# Nanobody variants against flagellar assembly factor FliW

Target, FliW: MNIYTKYFGNIKIDPRKIITFPKGIPAFEKSKQYVLLEIEENDNFQCLQSIENVEVAFFLIVPWNFFPDYELNIPQEDLKELKITKIEQVALYNIVSISENLQKMTANLLAPIVINQETLQGKQVILHQENYHTKHPLLFDEKKEEV

Starting nanobody, numbered sequentially along the chain: EVQLVESGGGLVQPGGSLRLSCAASGRLFLFNYAAWYRQAPGKGRELVAGIPSLGMTNYADSVKGRFTISRDNAKNTLYLQMNSLRPEDTAVYYCAAMSLELEGGRIRRLGPPDYWGQGTLVTVSS

Structure prediction before any mutation:
Amino acid sequence: MNIYTKYFGNIKIDPRKIITFPKGIPAFEKSKQYVLLEIEENDNFQCLQSIENVEVAFFLIVPWNFFPDYELNIPQEDLKELKITKIEQVALYNIVSISENLQKMTANLLAPIVINQETLQGKQVILHQENYHTKHPLLFDEKKEEV
Amino acid sequence: EVQLVESGGGLVQPGGSLRLSCAASGRLFLFNYAAWYRQAPGKGRELVAGIPSLGMTNYADSVKGRFTISRDNAKNTLYLQMNSLRPEDTAVYYCAAMSLELEGGRIRRLGPPDYWGQGTLVTVSS
Repeated sequence: MNIYTKYFGNIKIDPRKIITFPKGIPAFEKSKQYVLLEIEENDNFQCLQSIENVEVAFFLIVPWNFFPDYELNIPQEDLKELKITKIEQVALYNIVSISENLQKMTANLLAPIVINQETLQGKQVILHQENYHTKHPLLFDEKKEEV
Repeated sequence: EVQLVESGGGLVQPGGSLRLSCAASGRLFLFNYAAWYRQAPGKGRELVAGIPSLGMTNYADSVKGRFTISRDNAKNTLYLQMNSLRPEDTAVYYCAAMSLELEGGRIRRLGPPDYWGQGTLVTVSS
């Protein structure tokens, strides 16, 4: 299946890897089908690309690579909606805002992207934890020297 | 406690192949995110390949097309198939993993921030 993407031109994707957001993503509710794309030059990020609208794409991180103490309480209604009962079903990402200056990159820790990887259904979940907000600075730690 | 044990390193000629294994001990799930890193003598540790729970594997440019990361969920084991080996691939190879827990709707990282194996040495020399 061929799609147009915001950042990677026309690419071929496997339709079996399409992730469905039944309610869309807030502010982008009309876009319900997405694919995860690798960013070849930067392994810290993935791109969540709408297959329905070329202009809808989000940069994602796995939060524990940047925020090792990230601990989230997913509301039970969201877990039930996603049919998540065990950790092996969970794929979890946070949307980042990226500028040309990497020191200004921020992550939305308040509203993670949660995907059941068995059903390929996802939702942007809003947490009820006061210590998280939408713009946490990303700190690139080039001194990960632990053995 | 979580322990990661690498194996499969050794001495190999340029152009040869090796398969590295990383076995997890304990009750943890390696496969939410796992990766191989390497450290050449006198250099910093660098990412070689990572495998997230969902999405595409990623590779360092220097190993693309030659190395393949994979996992076997039933054996709780991570693999690195290394083909067309070069002298610059000589390093100690480490596996690293995040271990996550889901309990009562809470998701958090178990244990210390980084889990690393003790490493397995790969030497590529003519």

All structures and binding outcomes here are computed predictions, not measurements.

## Step 1: R109Y

R109Y, in the binder's CDR3, was predicted to disfavor binding relative to the starting design, the initial reference. Arg109 had rested against target Trp64 and hydrogen-bonded to its backbone. The variant could not be placed reliably, perhaps because a rigid ring cannot copy arginine's flexible reach.

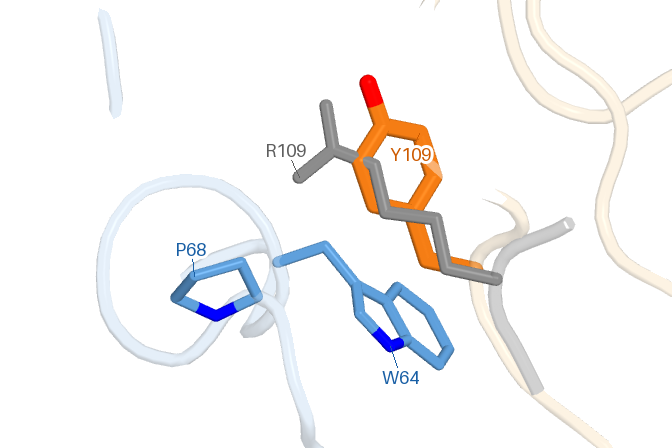
R109Y near target Trp64 and Pro68, with the old side chain gray, the new one orange and target residues blue. Each close-up shows one of several predicted models, with close polar atoms joined by dashes; the discussion ignores those that don't recur across predictions.

## Step 2: Y33F/G55P/R108N/P113L

With Y33F/G55P/R108N/P113L in place, the nanobody was expected to bind worse. Binder Arg108 had lain against target Glu71, and binder Gly55 had grazed target Leu36 and Gln46; the other two positions had no stable contact. No dependable complex emerged. Proline may have strained CDR2, but no single edit could be blamed.

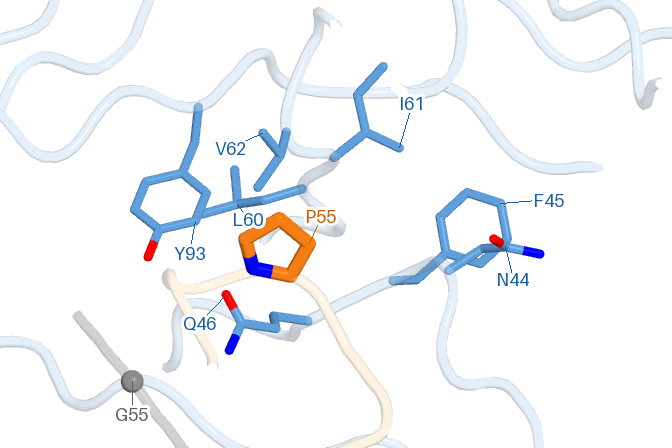
G55P overlaid on the reference pose, near target Gln46, Val62 and Tyr93.

## Step 3: N58S

N58S, placed in the reference, left predicted binding about where it was and was not kept. Binder Asn58 had packed against and hydrogen-bonded to target Asp43, which the shorter serine hardly reached. A new contact between binder Phe31 and target Glu88 may have compensated.

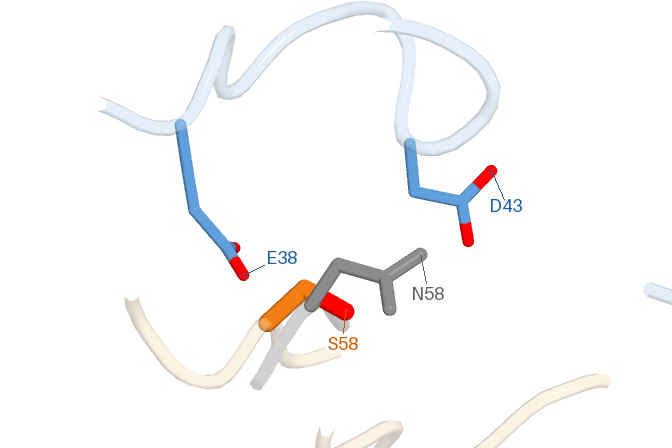
N58S beside target Glu38 and Asp43.

## Step 4: F29H/G55R/N58M/G104V

When F29H/G55R/N58M/G104V was introduced, the computed verdict was impaired binding. Binder Phe29 had leaned on target Glu88, and binder Asn58 had bonded to target Asp43. Both replaced glycines had skimmed the target, so larger residues might have crowded it, but the variant's placement was too uncertain to tell.

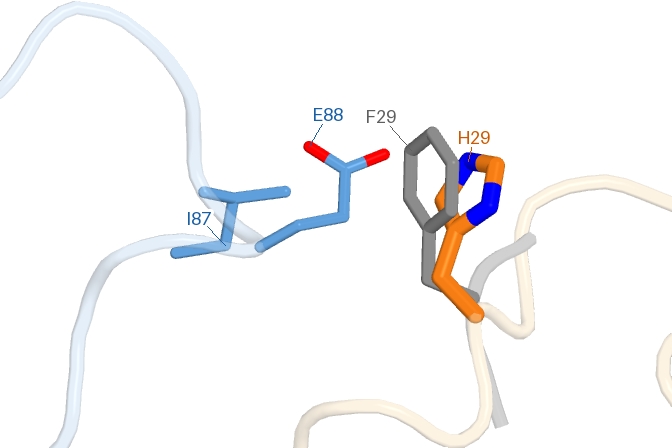
F29H overlaid on the reference pose, near target Ile87 and Glu88.

## Step 5: R108G

The model suggested that R108G left affinity lower than before, with no well-defined complex. Glycine removed the binder side chain that had lain along target Glu71, and it may also have loosened CDR3.

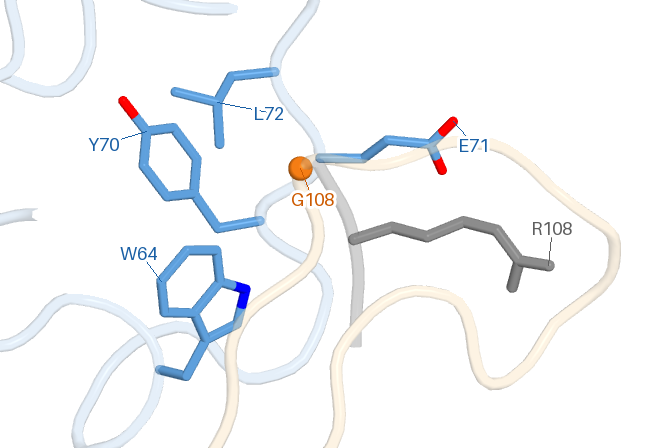
R108G overlaid on the reference pose, near target Tyr70, Glu71 and Leu72.

## Step 6: M98R

Variant M98R behaved in the model as a compromised binder. Binder Met98 had packed against target Trp64, a natural pairing of sulfur with an aromatic ring. The variant found no convincing orientation, possibly because a charge suited this spot poorly.

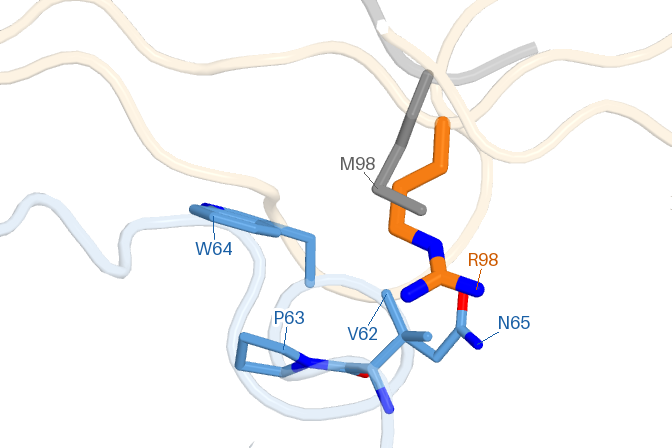
M98R overlaid on the reference pose, near target Val62, Pro63 and Trp64.

## Step 7: L100Y

L100Y, within CDR3, was predicted to disfavor binding. Binder Leu100 had nestled against the hydrophobic target residues Trp64 and Ile87. Tyrosine's contacts could not be established, but its larger, flat ring may have fitted this patch less well.

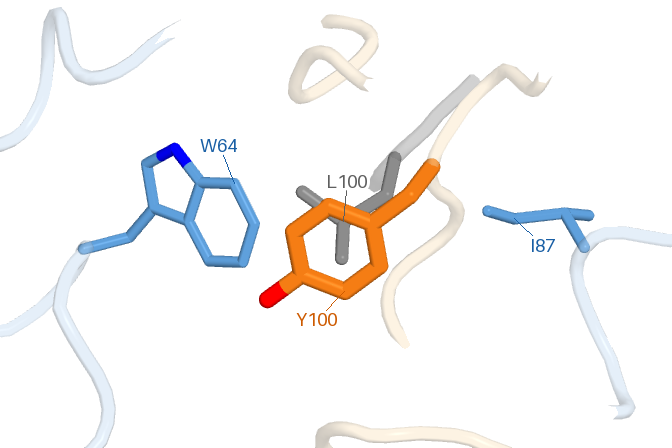
L100Y beside target Trp64 and Ile87.

## Step 8: L100W

With L100W in place, the nanobody was expected to bind worse. Leucine's packing against target Trp64 and Ile87 again gave way to an uncertain complex. Since tryptophan is largely nonpolar too, size and shape probably mattered here.

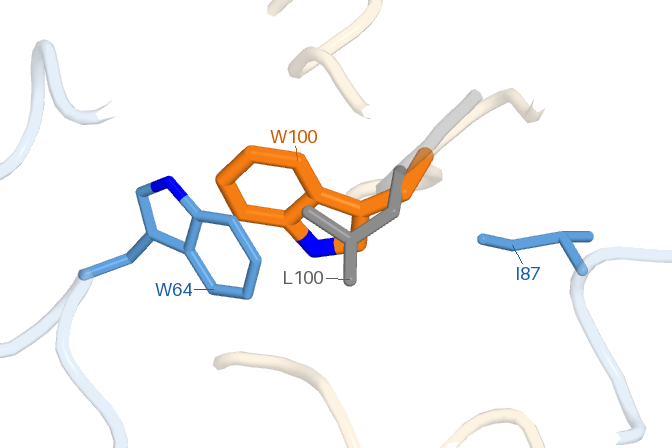
L100W beside target Trp64 and Ile87.

## Step 9: P52R

P52R, placed in CDR2, produced a large favorable shift in predicted binding, and this variant became the reference. Binder Pro52 had only brushed target Gln46. Arginine hydrogen-bonded to target Gln46 and the Asp43 backbone, and packed against target Gln46 and Val62. Its length and hydrogen-bond donors likely engaged groups that proline could not.

Nearby, binder Ser53 settled against target Ala91 and Tyr93, and binder Leu54 gained a backbone hydrogen bond to target Gln117.

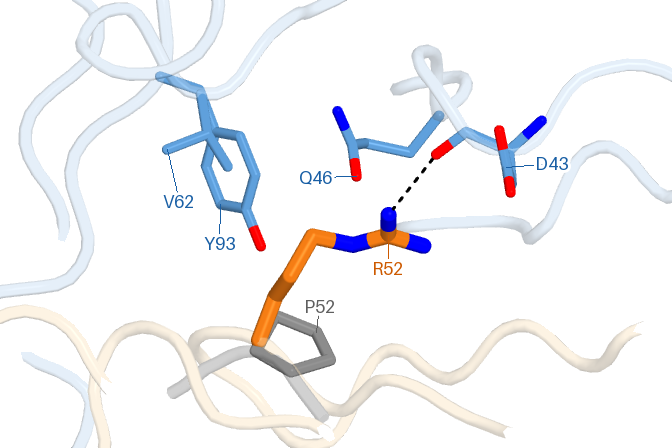
P52R among target Asp43, Gln46, Val62 and Tyr93.

## Step 10: N58K

When N58K was introduced, the computed verdict was essentially no change, so the reference stood. Lysine still touched target Asp43 but lacked asparagine's hydrogen bond. Binder Asn32 gained a bond to the backbone of target Val90, while binder Arg52 lost its bond to target Gln46 and binder Ser53 its packing with target Tyr93. These changes apparently balanced.

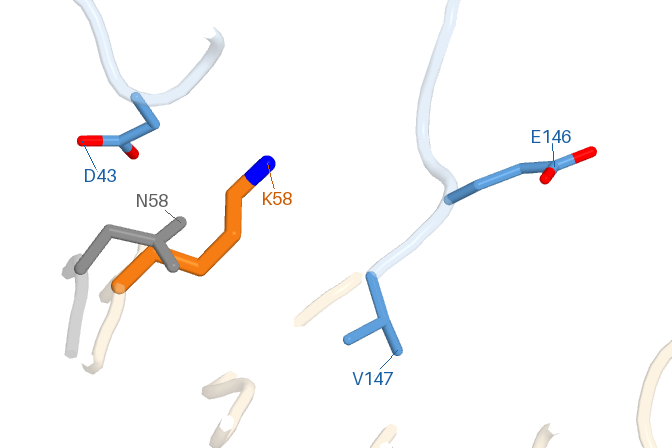
N58K near target Asp43, Glu146 and Val147.

## Step 11: L54K

The model suggested that L54K left affinity far lower than before. Binder Leu54 had occupied a mostly nonpolar site formed by target Leu36, Ala91, Ile115 and Gln117. The variant had no trustworthy placement, consistent with the cost of burying a charge there.

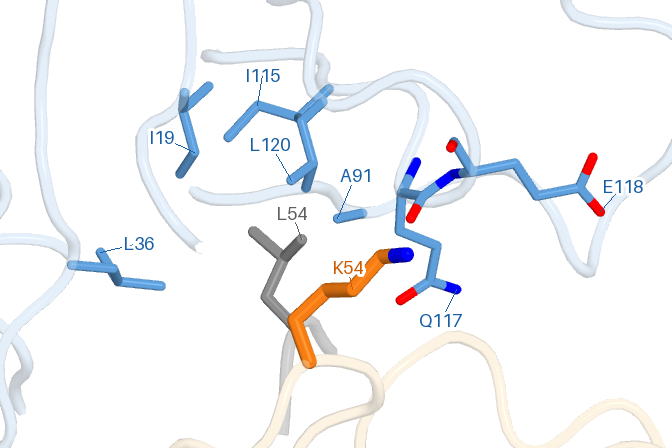
L54K overlaid on the reference pose, among target Leu36, Ala91, Ile115 and Gln117.

## Step 12: R52L/L54I/E101R/G104Q

Variant R52L/L54I/E101R/G104Q behaved in the model as a severely compromised binder, with unresolved contacts. Leucine could not supply the side-chain hydrogen bonds that binder Arg52 had made to target Asp43 and Gln46. That was a plausible cause but not an isolated one, since the edits also altered the binder's well-packed Leu54 and two lightly contacting CDR3 positions.

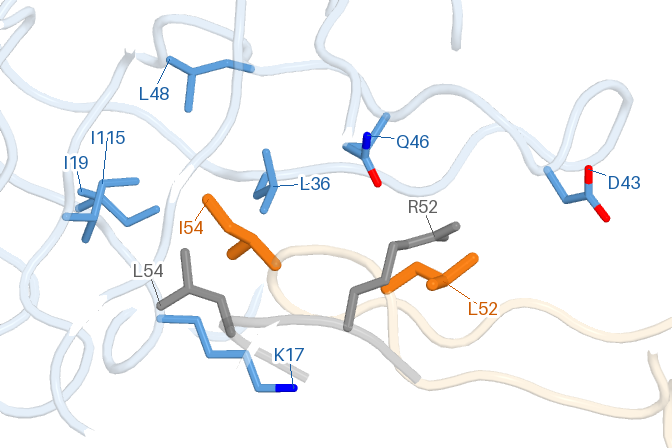
R52L/L54I overlaid on the reference pose, near target Leu36, Asp43, Gln46 and Ile115.

## Step 13: L100R

L100R, within CDR3, was predicted to disfavor binding strongly. Arginine kept leucine's packing against target Trp64 and Ile87 and added a hydrogen bond to the backbone of target Val90. Other contacts formed with target Asp43, Asn73 and Gln76, while binder Arg109 left target Pro68. The contacts did not explain so large a loss; stripping water from a charge in a nonpolar patch might.

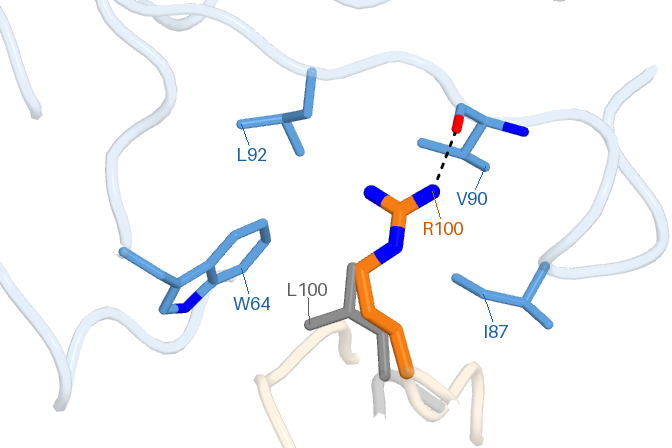
L100R among target Trp64, Ile87, Val90 and Leu92.

## Step 14: F31A/M56I/N58K/D114L

With F31A/M56I/N58K/D114L in place, the nanobody was expected to bind far better, and all four edits entered the reference. Binder Phe31 had lacked a stable contact, whereas alanine met target Glu88 and made a backbone hydrogen bond to target Gln117. Binder Ile56 kept methionine's contacts with target Leu36 and Glu38, but not Leu37. Binder Lys58 replaced a hydrogen bond to target Asp43 with a salt bridge, and binder Leu114 just reached target Glu145 and Val147.

Elsewhere, binder Asn32, Tyr33 and Leu54 gained contacts with target Val90, Val147 and Tyr93, respectively, while binder Ser53 left target Tyr93 and binder Leu54 left target Leu36. No edit could take sole credit, and N58K alone had been neutral.

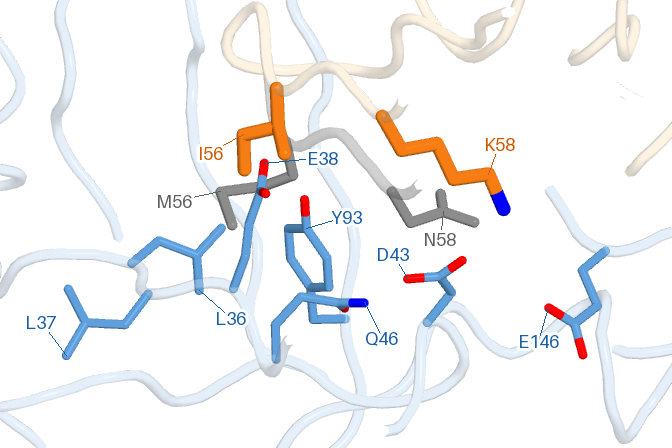
M56I/N58K near target Leu36, Glu38, Asp43 and Glu146.

## Step 15: L54I

L54I, placed in the reference, left predicted binding about the same and was not kept. Isoleucine retained packing with target Ala91 and Ile115 and the backbone bond to target Gln117, but no longer packed against target Tyr93 or Gln117. Binder Arg52 gained a bond to the backbone of target Asp43. The site seemed to tolerate different branching in a nonpolar side chain.

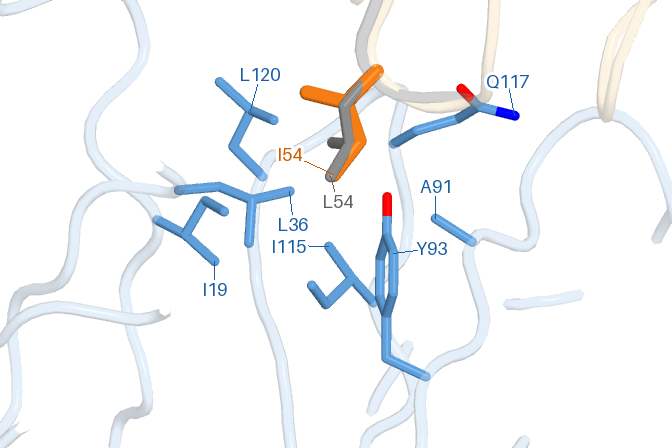
L54I among target Ala91, Tyr93, Ile115 and Gln117.

## Step 16: F29T

When F29T was introduced, the computed verdict was improved binding, and the edit joined the reference. In CDR1, Phe29 had lain against target Ile87 and Glu88. Threonine kept the Glu88 contact and added a hydrogen bond, suggesting that a hydroxyl suited this carboxylate better than a ring did.

Binder Arg52 also gained a salt bridge to target Glu38 and bonds to the backbones of target Asp43 and Val147, while binder Met98 and Arg109 stopped packing against target Trp64.

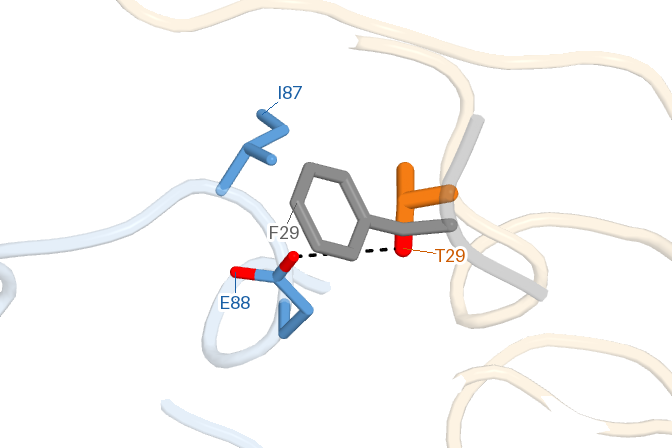
F29T beside target Ile87 and Glu88.

## Step 17: E101D

The model suggested that E101D left affinity about where it was, and the reference stood. Either acidic side chain only grazed target Ile87, so its length probably mattered little. Binder Leu114 gained packing with target Glu145, without evident benefit.

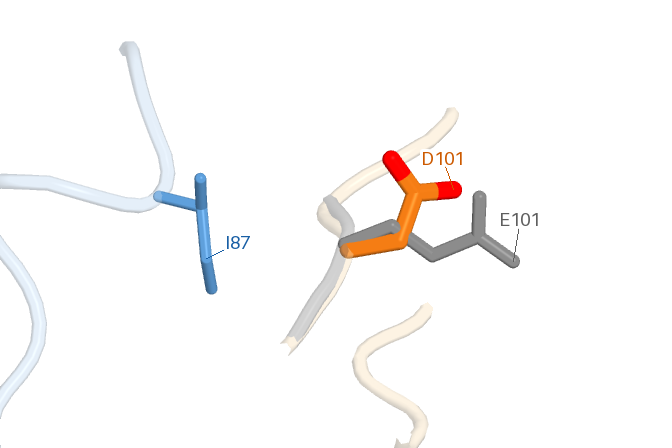
E101D beside target Ile87.

## What FliW wants from a binder

The best design came from step 16. It carried F29T/F31A/P52R/M56I/N58K/D114L and was predicted to bind far better than the start.

Final sequence: EVQLVESGGGLVQPGGSLRLSCAASGRLTLANYAAWYRQAPGKGRELVAGIRSLGITKYADSVKGRFTISRDNAKNTLYLQMNSLRPEDTAVYYCAAMSLELEGGRIRRLGPPLYWGQGTLVTVSS

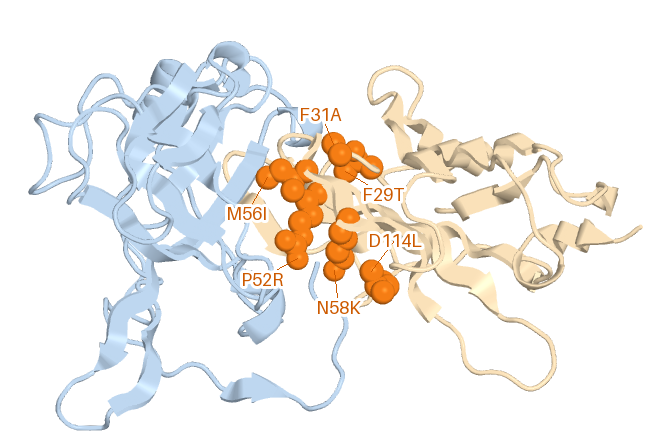
The final complex, with FliW pale blue, the nanobody pale orange and side chains that differ from the start as orange spheres.

In the binder's CDR2, the predictions favored arginine at 52, reaching target Glu38 and backbone groups, and leucine or isoleucine at 54, against target Ala91 and Ile115. In CDR1, they favored threonine at 29, bonded to target Glu88. Binder Ala31, Ile56, Lys58 and Leu114 were supported only as a group, with the lysine bridging target Asp43 and Glu145.

In CDR3, they favored keeping Leu100 against target Trp64 and Ile87, and Arg108 against target Glu71. Binder Ile107 shared that hydrophobic patch, and binder Gly105 and Ile107 paired backbones with target Ile74 and Leu72, though neither position was varied.

The predictions argued against positive charge at binder positions 54, 98 and 100, large rings at 100, glycine at 108 and tyrosine at 109. Extra contacts alone did not ensure better predicted binding.